Mutating an antibody Fv against a SpoVT-AbrB domain-containing protein

The target was a SpoVT-AbrB domain-containing protein from the DPANN group: MSYESLESLECLLAISDDKGRVVIPSNIRKPLDIVSGSFVELTYLKVENRNEQAQLLPLKESNHLDTQGRFQTSSNTRKYLGLKKGAYFVAVVKKYV

The starting Fv, numbered sequentially along each chain, was: VH: QVQLQESGPGLVAPSQSLSITCTVSGFSLTSYHVNWVRQPPGKGLEWLGMITKKGKLSYNSALKSRLSISKDNSKSQVFLKMNSLHTDDTARYYCARSKNYYLAYWGQGTTLTVSS VL: DIVLTQSPASLSASVGETVTITCRASGNINLLLAWYQQKQGKSPQLLVYSAFRLADGVPSRFSGSGSGTQYSLKINSLQPEDFGSYYCQHYGGSPSTFGGGTKLEIK

Co-folded model of the target and the binder:
Amino acid sequence: MSYESLESLECLLAISDDKGRVVIPSNIRKPLDIVSGSFVELTYLKVENRNEQAQLLPLKESNHLDTQGRFQTSSNTRKYLGLKKGAYFVAVVKKYV
Amino acid sequence: QVQLQESGPGLVAPSQSLSITCTVSGFSLTSYHVNWVRQPPGKGLEWLGMITKKGKLSYNSALKSRLSISKDNSKSQVFLKMNSLHTDDTARYYCARSKNYYLAYWGQGTTLTVSS
Amino acid sequence: DIVLTQSPASLSASVGETVTITCRASGNINLLLAWYQQKQGKSPQLLVYSAFRLADGVPSRFSGSGSGTQYSLKINSLQPEDFGSYYCQHYGGSPSTFGGGTKLEIK
Repeated sequence: MSYESLESLECLLAISDDKGRVVIPSNIRKPLDIVSGSFVELTYLKVENRNEQAQLLPLKESNHLDTQGRFQTSSNTRKYLGLKKGAYFVAVVKKYV
Repeated sequence: QVQLQESGPGLVAPSQSLSITCTVSGFSLTSYHVNWVRQPPGKGLEWLGMITKKGKLSYNSALKSRLSISKDNSKSQVFLKMNSLHTDDTARYYCARSKNYYLAYWGQGTTLTVSS
Repeated sequence: DIVLTQSPASLSASVGETVTITCRASGNINLLLAWYQQKQGKSPQLLVYSAFRLADGVPSRFSGSGSGTQYSLKINSLQPEDFGSYYCQHYGGSPSTFGGGTKLEIK
């Protein structure tokens, strides 16, 4: 194990529409070389801000970005994490190679 | 163990060029990014640029016309070149390793003095 | 380019006190913020990444918080070894930028 295969960014993302799509911001897309159609993995991390403790929920989901560069989350994932339009969540973003 | 060490000329005249070498050990330049950061005496940190593990370059916008970063993966060396030096370029120059873009490992730094 | 404004520029405090240092970004940086400590004559050392995660070996009296454009580093129960300079950094963007620094001095 002399090297790591993938770089990633842990960041705050938001559910941007009623269909549960996520826009990946440019300060994440550019360093990871993410474009429309890229195969992206999100590792979801639930952050509970009320008592300022973070709980890590290492749920992973992979998808191709659509033609507008959006990631489609699954409805089961959103239901499990309690995410709806406008909700923020912490995720680790990787471009799958 | 991870180490980075900067070496440079120490003293350079204005209008000349700077060349500083970062020699790394304990990791491969094909697996990690290397950043350059400088600190003028008594002042704060200024990010200069980065070369990624795959060789992609990013530079400080105000300085990019004078900066060049390159590396030799087989020699475990990263190079910083800066042209058209001014006395304001007097600083301690650091190289630092990142993978996820924050700077977890730093060299000791090397001092460059630009003086006529 | 993201500009980071740190406040205060300098701060005096006694051992045992709690202090908070702030970092304001000129735009949303999505938790892509690190904090560094620099002791006199030494290289900077990573304290916090992802705005809230402590780097390995950093004492739990340090904590980071914030979102969007407003971020803070809190140091509970100051120890003699905590005096020095503190810098925030926006990473992941191009270019990366540092805040202007906060010098923490013993009262």

All structures and outcomes below were computed rather than measured, with each prediction assessed where the proteins meet.

1. The first variant changed heavy-chain asparagine 100 to glutamate and light-chain leucine 31 to methionine, at a large predicted loss. In the starting template, Asn100 in CDR-H3 had hydrogen-bonded to the backbone of target Ser8, while Leu31 in CDR-L1 lay against target Cys11 and Leu12. The variant had no reliable binding pose. Added negative charge near the target's acidic residues may have hurt, but the two effects could not be separated.

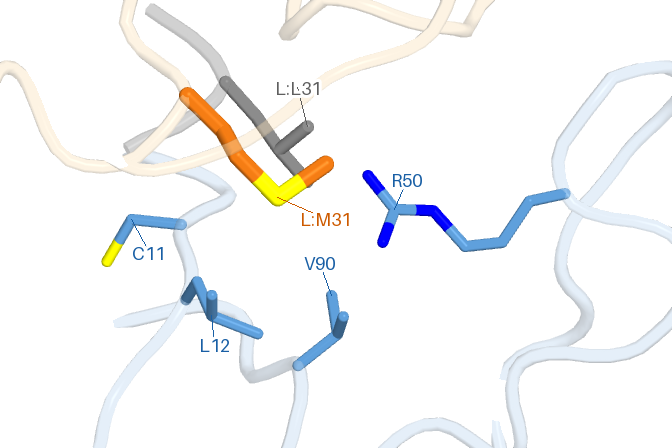
Light-chain leucine 31 to methionine near target Cys11 and Leu12, with the old side chain gray, the new one orange and target residues blue. Dashes in these pictures mark polar contacts in a single prediction; the description keeps to bonds found in a majority of the models.

2. Mutating heavy-chain lysine 56 to glutamate was expected to reduce affinity sharply. This CDR-H2 lysine had formed a salt bridge with Asp33 in a target loop. Reversing the charge probably turned attraction into repulsion, and the antibody could no longer be placed with confidence.

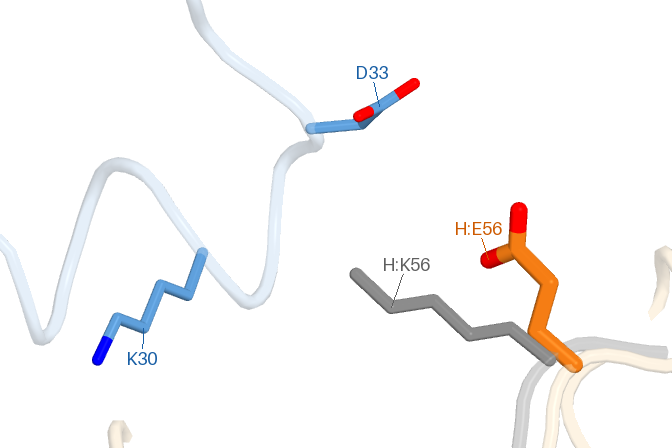
Heavy-chain lysine 56 to glutamate, with target Lys30 and Asp33.

3. Light-chain leucine 32 to alanine was predicted to be very harmful. From CDR-L1, the leucine had reached target Leu9, Cys11 and Asn27, spanning a strand and a helix. A lone methyl group presumably left too much of that space empty, and the binding arrangement became uncertain.

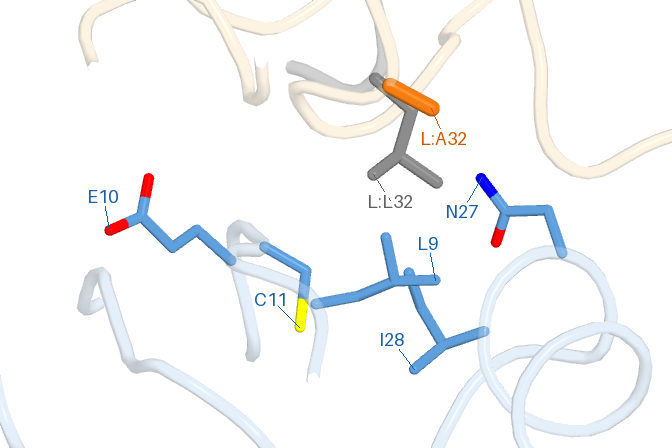
Light-chain leucine 32 to alanine, with target Leu9, Cys11 and Asn27.

4. With light-chain glycine 93 changed to arginine, predicted affinity was much lower. The glycine, in CDR-L3, had only grazed target Asn27. No dependable pose emerged, suggesting that a long, charged side chain did not fit beside the target helix.

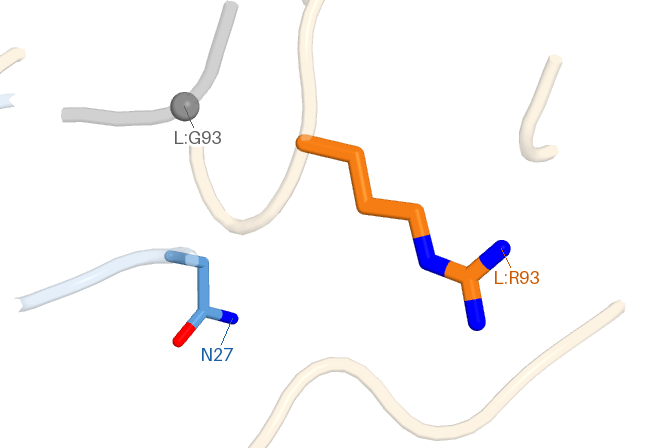
Light-chain glycine 93 to arginine, beside target Asn27.

5. Heavy-chain serine 31 to isoleucine, together with light-chain arginine 53 to isoleucine, made binding far less likely by the model. Ser31 in CDR-H1 had made no lasting contact, whereas Arg53 in CDR-L2 had formed a salt bridge with target Glu10. Losing that charge pair was a plausible cause, although neither mutation was tested alone and the new pose was unresolved.

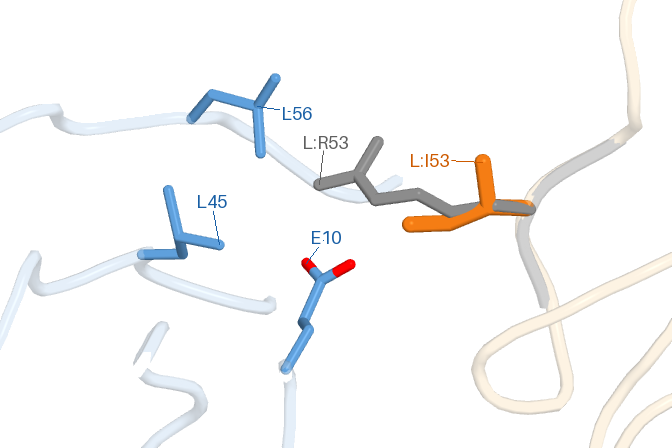
Light-chain arginine 53 to isoleucine, overlaid on the template's pose, with target Glu10, Leu45 and Leu56.

6. Changing heavy-chain serine 31 to phenylalanine and heavy-chain tyrosine 101 to leucine gave a predicted loss. Tyr101 in CDR-H3 had rested against target Glu7, Leu9 and Pro31, hydrogen-bonding to Glu7 and the Pro31 backbone. Leucine offered neither a broad ring nor a hydroxyl, but without a trustworthy pose the added bulk at position 31 also remained a suspect.

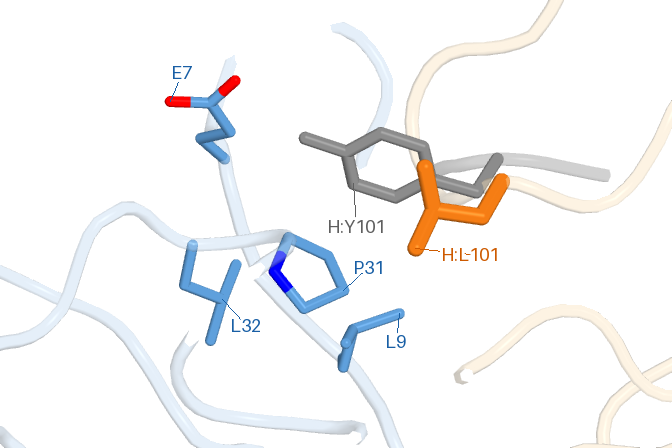
Heavy-chain tyrosine 101 to leucine, with target Glu7, Leu9, Pro31 and Leu32.

7. Light-chain leucine 31 to valine and light-chain glycine 92 to tyrosine were together expected to reduce affinity greatly. Valine had less reach toward target Cys11 and Leu12, while tyrosine put a large ring where the CDR-L3 glycine had just brushed target Asn27 and Pro31. Either lost packing or crowding could explain why the model found no convincing complex.

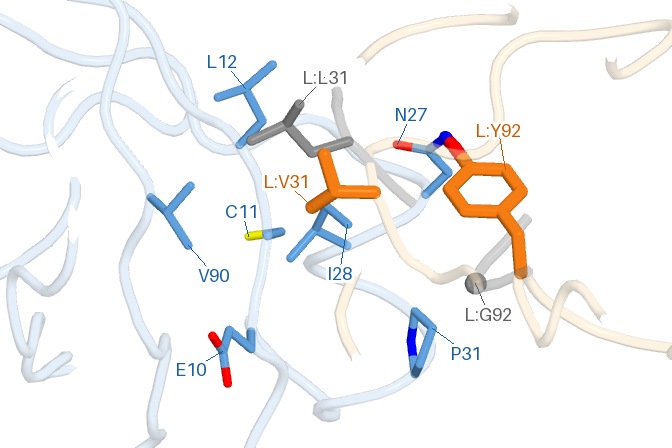
Light-chain leucine 31 to valine and glycine 92 to tyrosine, with target Cys11, Leu12, Asn27 and Pro31.

8. Light-chain leucine 32 to phenylalanine produced a large predicted loss. The leucine's fit against target Leu9, Cys11 and Asn27 gave way to an uncertain pose. Taken with the alanine result, this suggested a site that needed some bulk but could not accommodate a rigid aromatic ring.

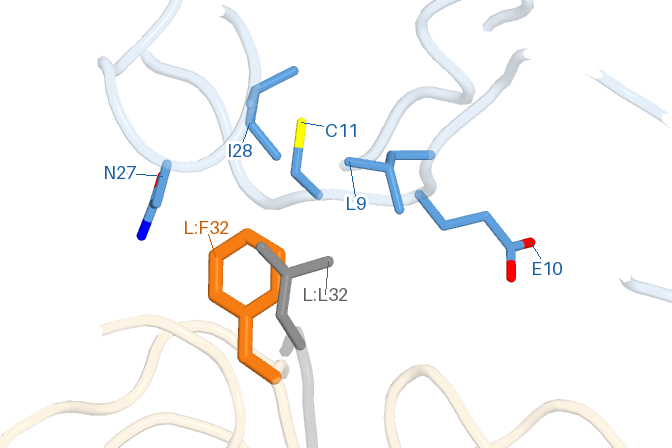
Light-chain leucine 32 to phenylalanine, with target Leu9, Cys11 and Asn27.

9. Combining light-chain leucine 32 to valine with light-chain histidine 90 to phenylalanine was predicted to be helpful. Val32 touched the target only lightly, at Leu9, Glu10, Cys11 and Ile28, but Phe90 in CDR-L3 settled against target Asn27, which histidine had scarcely reached. The backbone of light-chain Asn28 gained a hydrogen bond to Asn27, while heavy-chain Tyr101 lost its bond to target Glu7. The pair may have seated the light chain better against the helix. Both mutations entered the template.

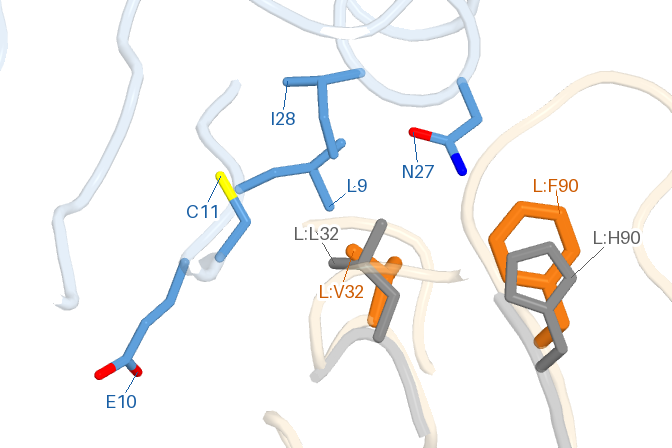
Light-chain leucine 32 to valine and histidine 90 to phenylalanine, with target Leu9, Cys11, Asn27 and Ile28.

10. Heavy-chain tyrosine 101 to phenylalanine brought a predicted gain. Removing the hydroxyl sacrificed the hydrogen bond to the backbone of target Pro31, yet the ring kept its packing against Glu7, Leu9 and Pro31 and added target Leu32. This mostly nonpolar patch apparently suited a plain aromatic ring better. Phe101 was carried forward.

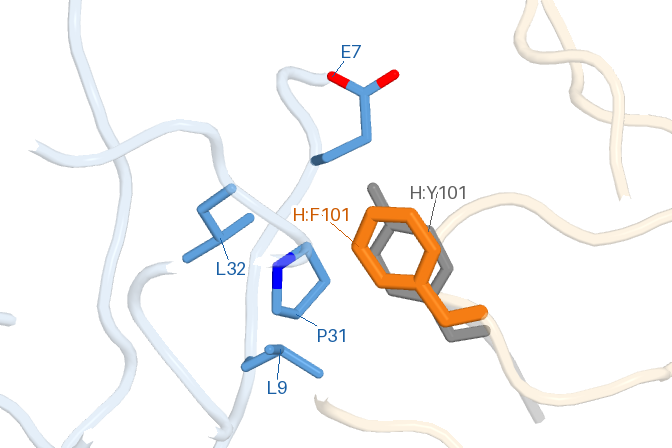
Heavy-chain tyrosine 101 to phenylalanine, with target Glu7, Leu9, Pro31 and Leu32.

11. Heavy-chain lysine 56 to tyrosine left the antibody much less likely to bind, by the model. Lysine had both packed against target Asp33 and paired with its charge, whereas tyrosine made no persistent contact. Since neutral and acidic replacements had both fared badly, the positive charge itself appeared important.

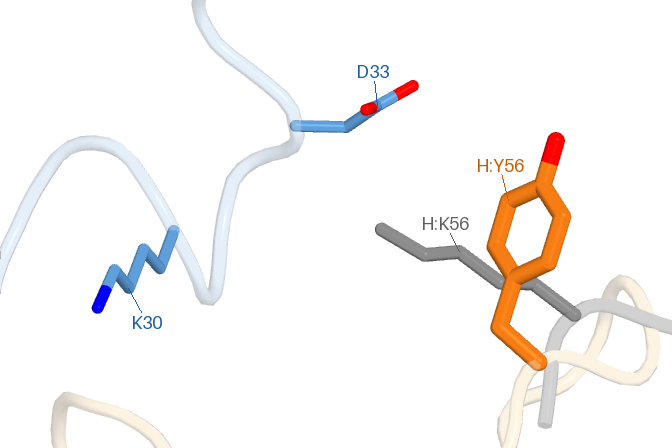
Heavy-chain lysine 56 to tyrosine, with target Lys30 and Asp33.

12. Predicted affinity was far lower with light-chain phenylalanine 52 to tyrosine and light-chain tyrosine 91 to leucine. Position 52 in CDR-L2 traded packing on target Ala54 for a hydrogen bond to Glu10, and position 91 in CDR-L3 lost its hold on target Leu9. Heavy-chain Tyr102 and light-chain Val32 now packed against Leu9, but heavy-chain His33 and Asn100 lost contacts with target Glu7 and Ser8, respectively. The pair seemed to shift the interface at the heavy chain's expense.

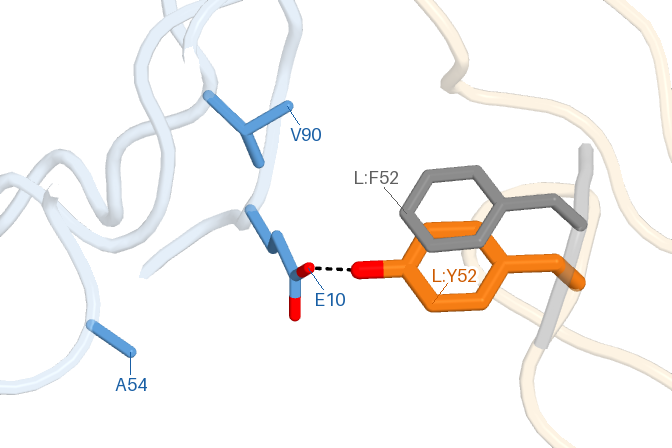
Light-chain phenylalanine 52 to tyrosine, with target Glu10, Ala54 and Val90.

13. Heavy-chain lysine 53 to histidine was expected to enhance affinity. This CDR-H2 position gave up a salt bridge with target Glu7 and instead packed against Ser5 in the target's N-terminal helix. An exposed salt bridge can contribute little, though the contacts alone did not explain why the exchange was favorable. His53 joined the template.

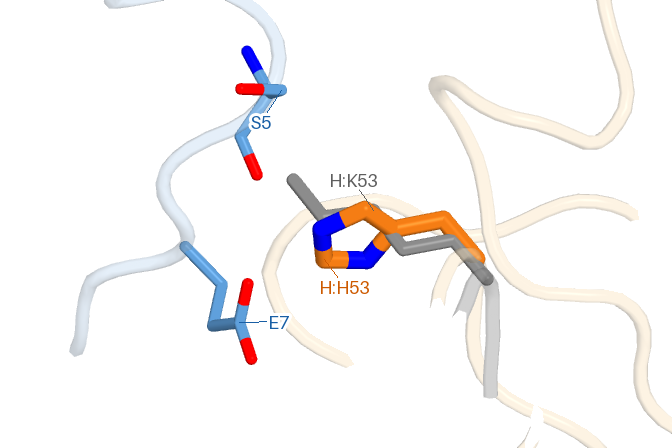
Heavy-chain lysine 53 to histidine, with target Ser5 and Glu7.

14. Returning heavy-chain phenylalanine 101 to tyrosine was predicted to be harmful. The hydrogen bond to the backbone of target Pro31 reappeared and packing on Leu9, Pro31 and Leu32 persisted, but packing on Glu7 was lost. As in variant 10, the hydroxyl seemed to cost more than its bond repaid, so the template kept phenylalanine.

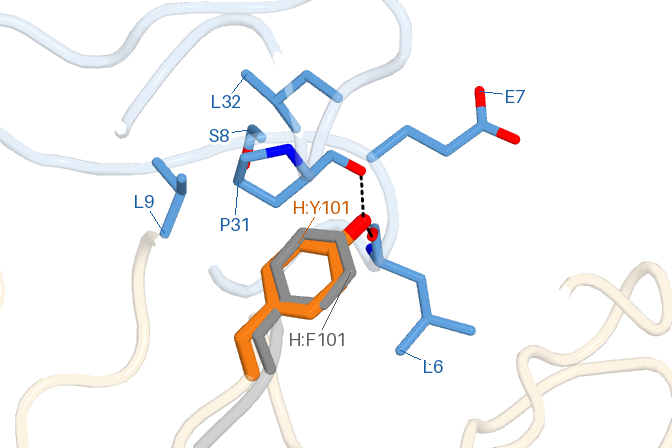
Heavy-chain phenylalanine 101 to tyrosine, with target Glu7, Leu9, Pro31 and Leu32.

15. Light-chain phenylalanine 52 to alanine, paired with light-chain glycine 93 to arginine, caused a steep predicted loss. In this template Phe52 only skimmed target Glu10 and Val90, while Gly93 made a backbone-to-backbone hydrogen bond with target Asn27. The variant's pose was unreliable. Arginine was the likelier cause, having been very unfavorable alone in variant 4.

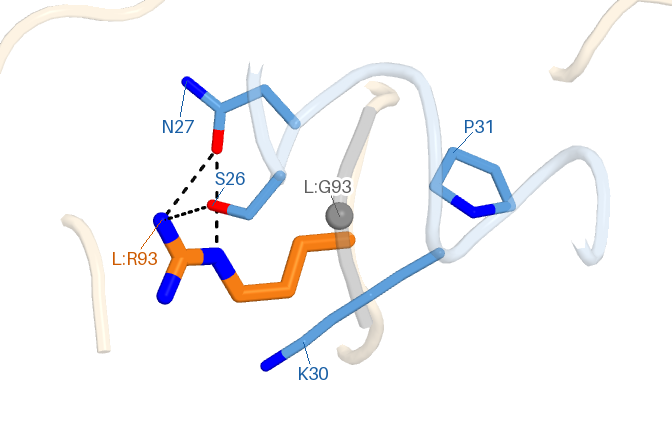
Light-chain glycine 93 to arginine, with target Ser26, Asn27, Lys30 and Pro31.

16. Light-chain glycine 93 to leucine was expected to reduce affinity severely. Leucine packed against target Asn27 and Lys30, but the backbone hydrogen bond to Asn27 disappeared. Charged and nonpolar side chains had now both been unfavorable here, suggesting that glycine's small size or flexibility let the loop approach the helix closely.

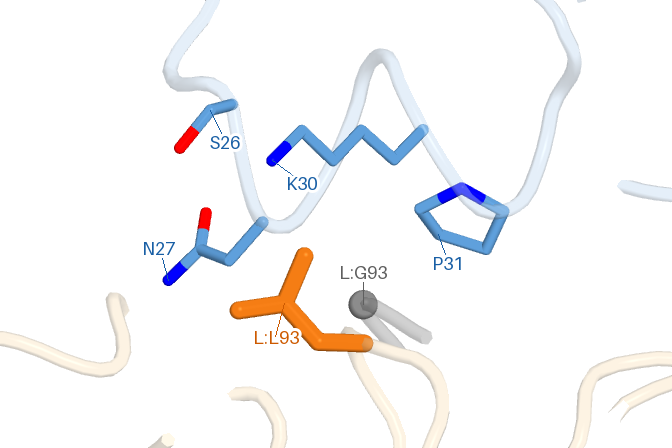
Light-chain glycine 93 to leucine, with target Asn27 and Lys30.

The best design was variant 13, carrying light-chain Val32 and Phe90 and heavy-chain His53 and Phe101. Its interface was modelled with confidence, and its predicted affinity was far higher than that of the starting Fv.

Its sequence was: VH: QVQLQESGPGLVAPSQSLSITCTVSGFSLTSYHVNWVRQPPGKGLEWLGMITHKGKLSYNSALKSRLSISKDNSKSQVFLKMNSLHTDDTARYYCARSKNFYLAYWGQGTTLTVSS VL: DIVLTQSPASLSASVGETVTITCRASGNINLVLAWYQQKQGKSPQLLVYSAFRLADGVPSRFSGSGSGTQYSLKINSLQPEDFGSYYCQFYGGSPSTFGGGTKLEIK

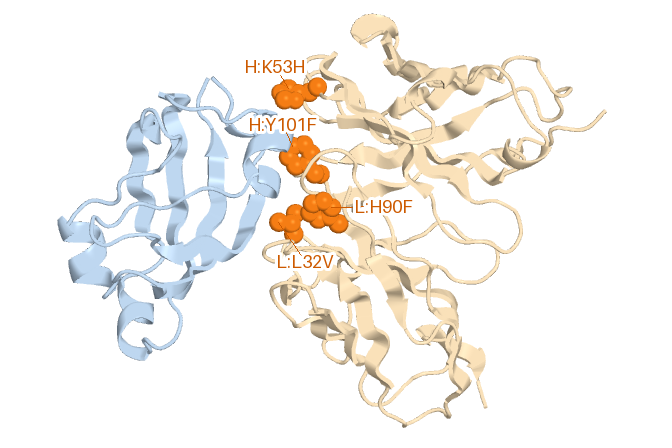
The whole final complex, with the target pale blue, the antibody pale orange and the side chains that differ from the start as orange spheres.

For this target, the predictions favored an aromatic ring without a hydroxyl at heavy-chain 101, covering target Leu9, Pro31 and Leu32. They also favored a positive charge at heavy-chain 56, opposite target Asp33, and histidine over lysine at heavy-chain 53, beside target Ser5. Around target Asn27, they preferred glycine at light-chain 93 and the combination of light-chain Val32 and Phe90.

Other contacts persisted in the best design, although none was tested singly. Along the target strand, light-chain Tyr91 packed on Leu9, Ser50 and Arg53 offered a hydrogen bond and a salt bridge to Glu10, Leu31 covered Cys11 and Leu12, and Asn30 bonded to the Leu12 backbone. Heavy-chain Asn100 bonded to the backbone of target Ser8.

The predictions argued against removing the positive charge at heavy-chain 56, putting alanine or phenylalanine at light-chain 32, and adding bulk at light-chain 93. They favored close packing and well-placed charge, and an extra contact was no assurance of a predicted gain when it came at the cost of an existing one.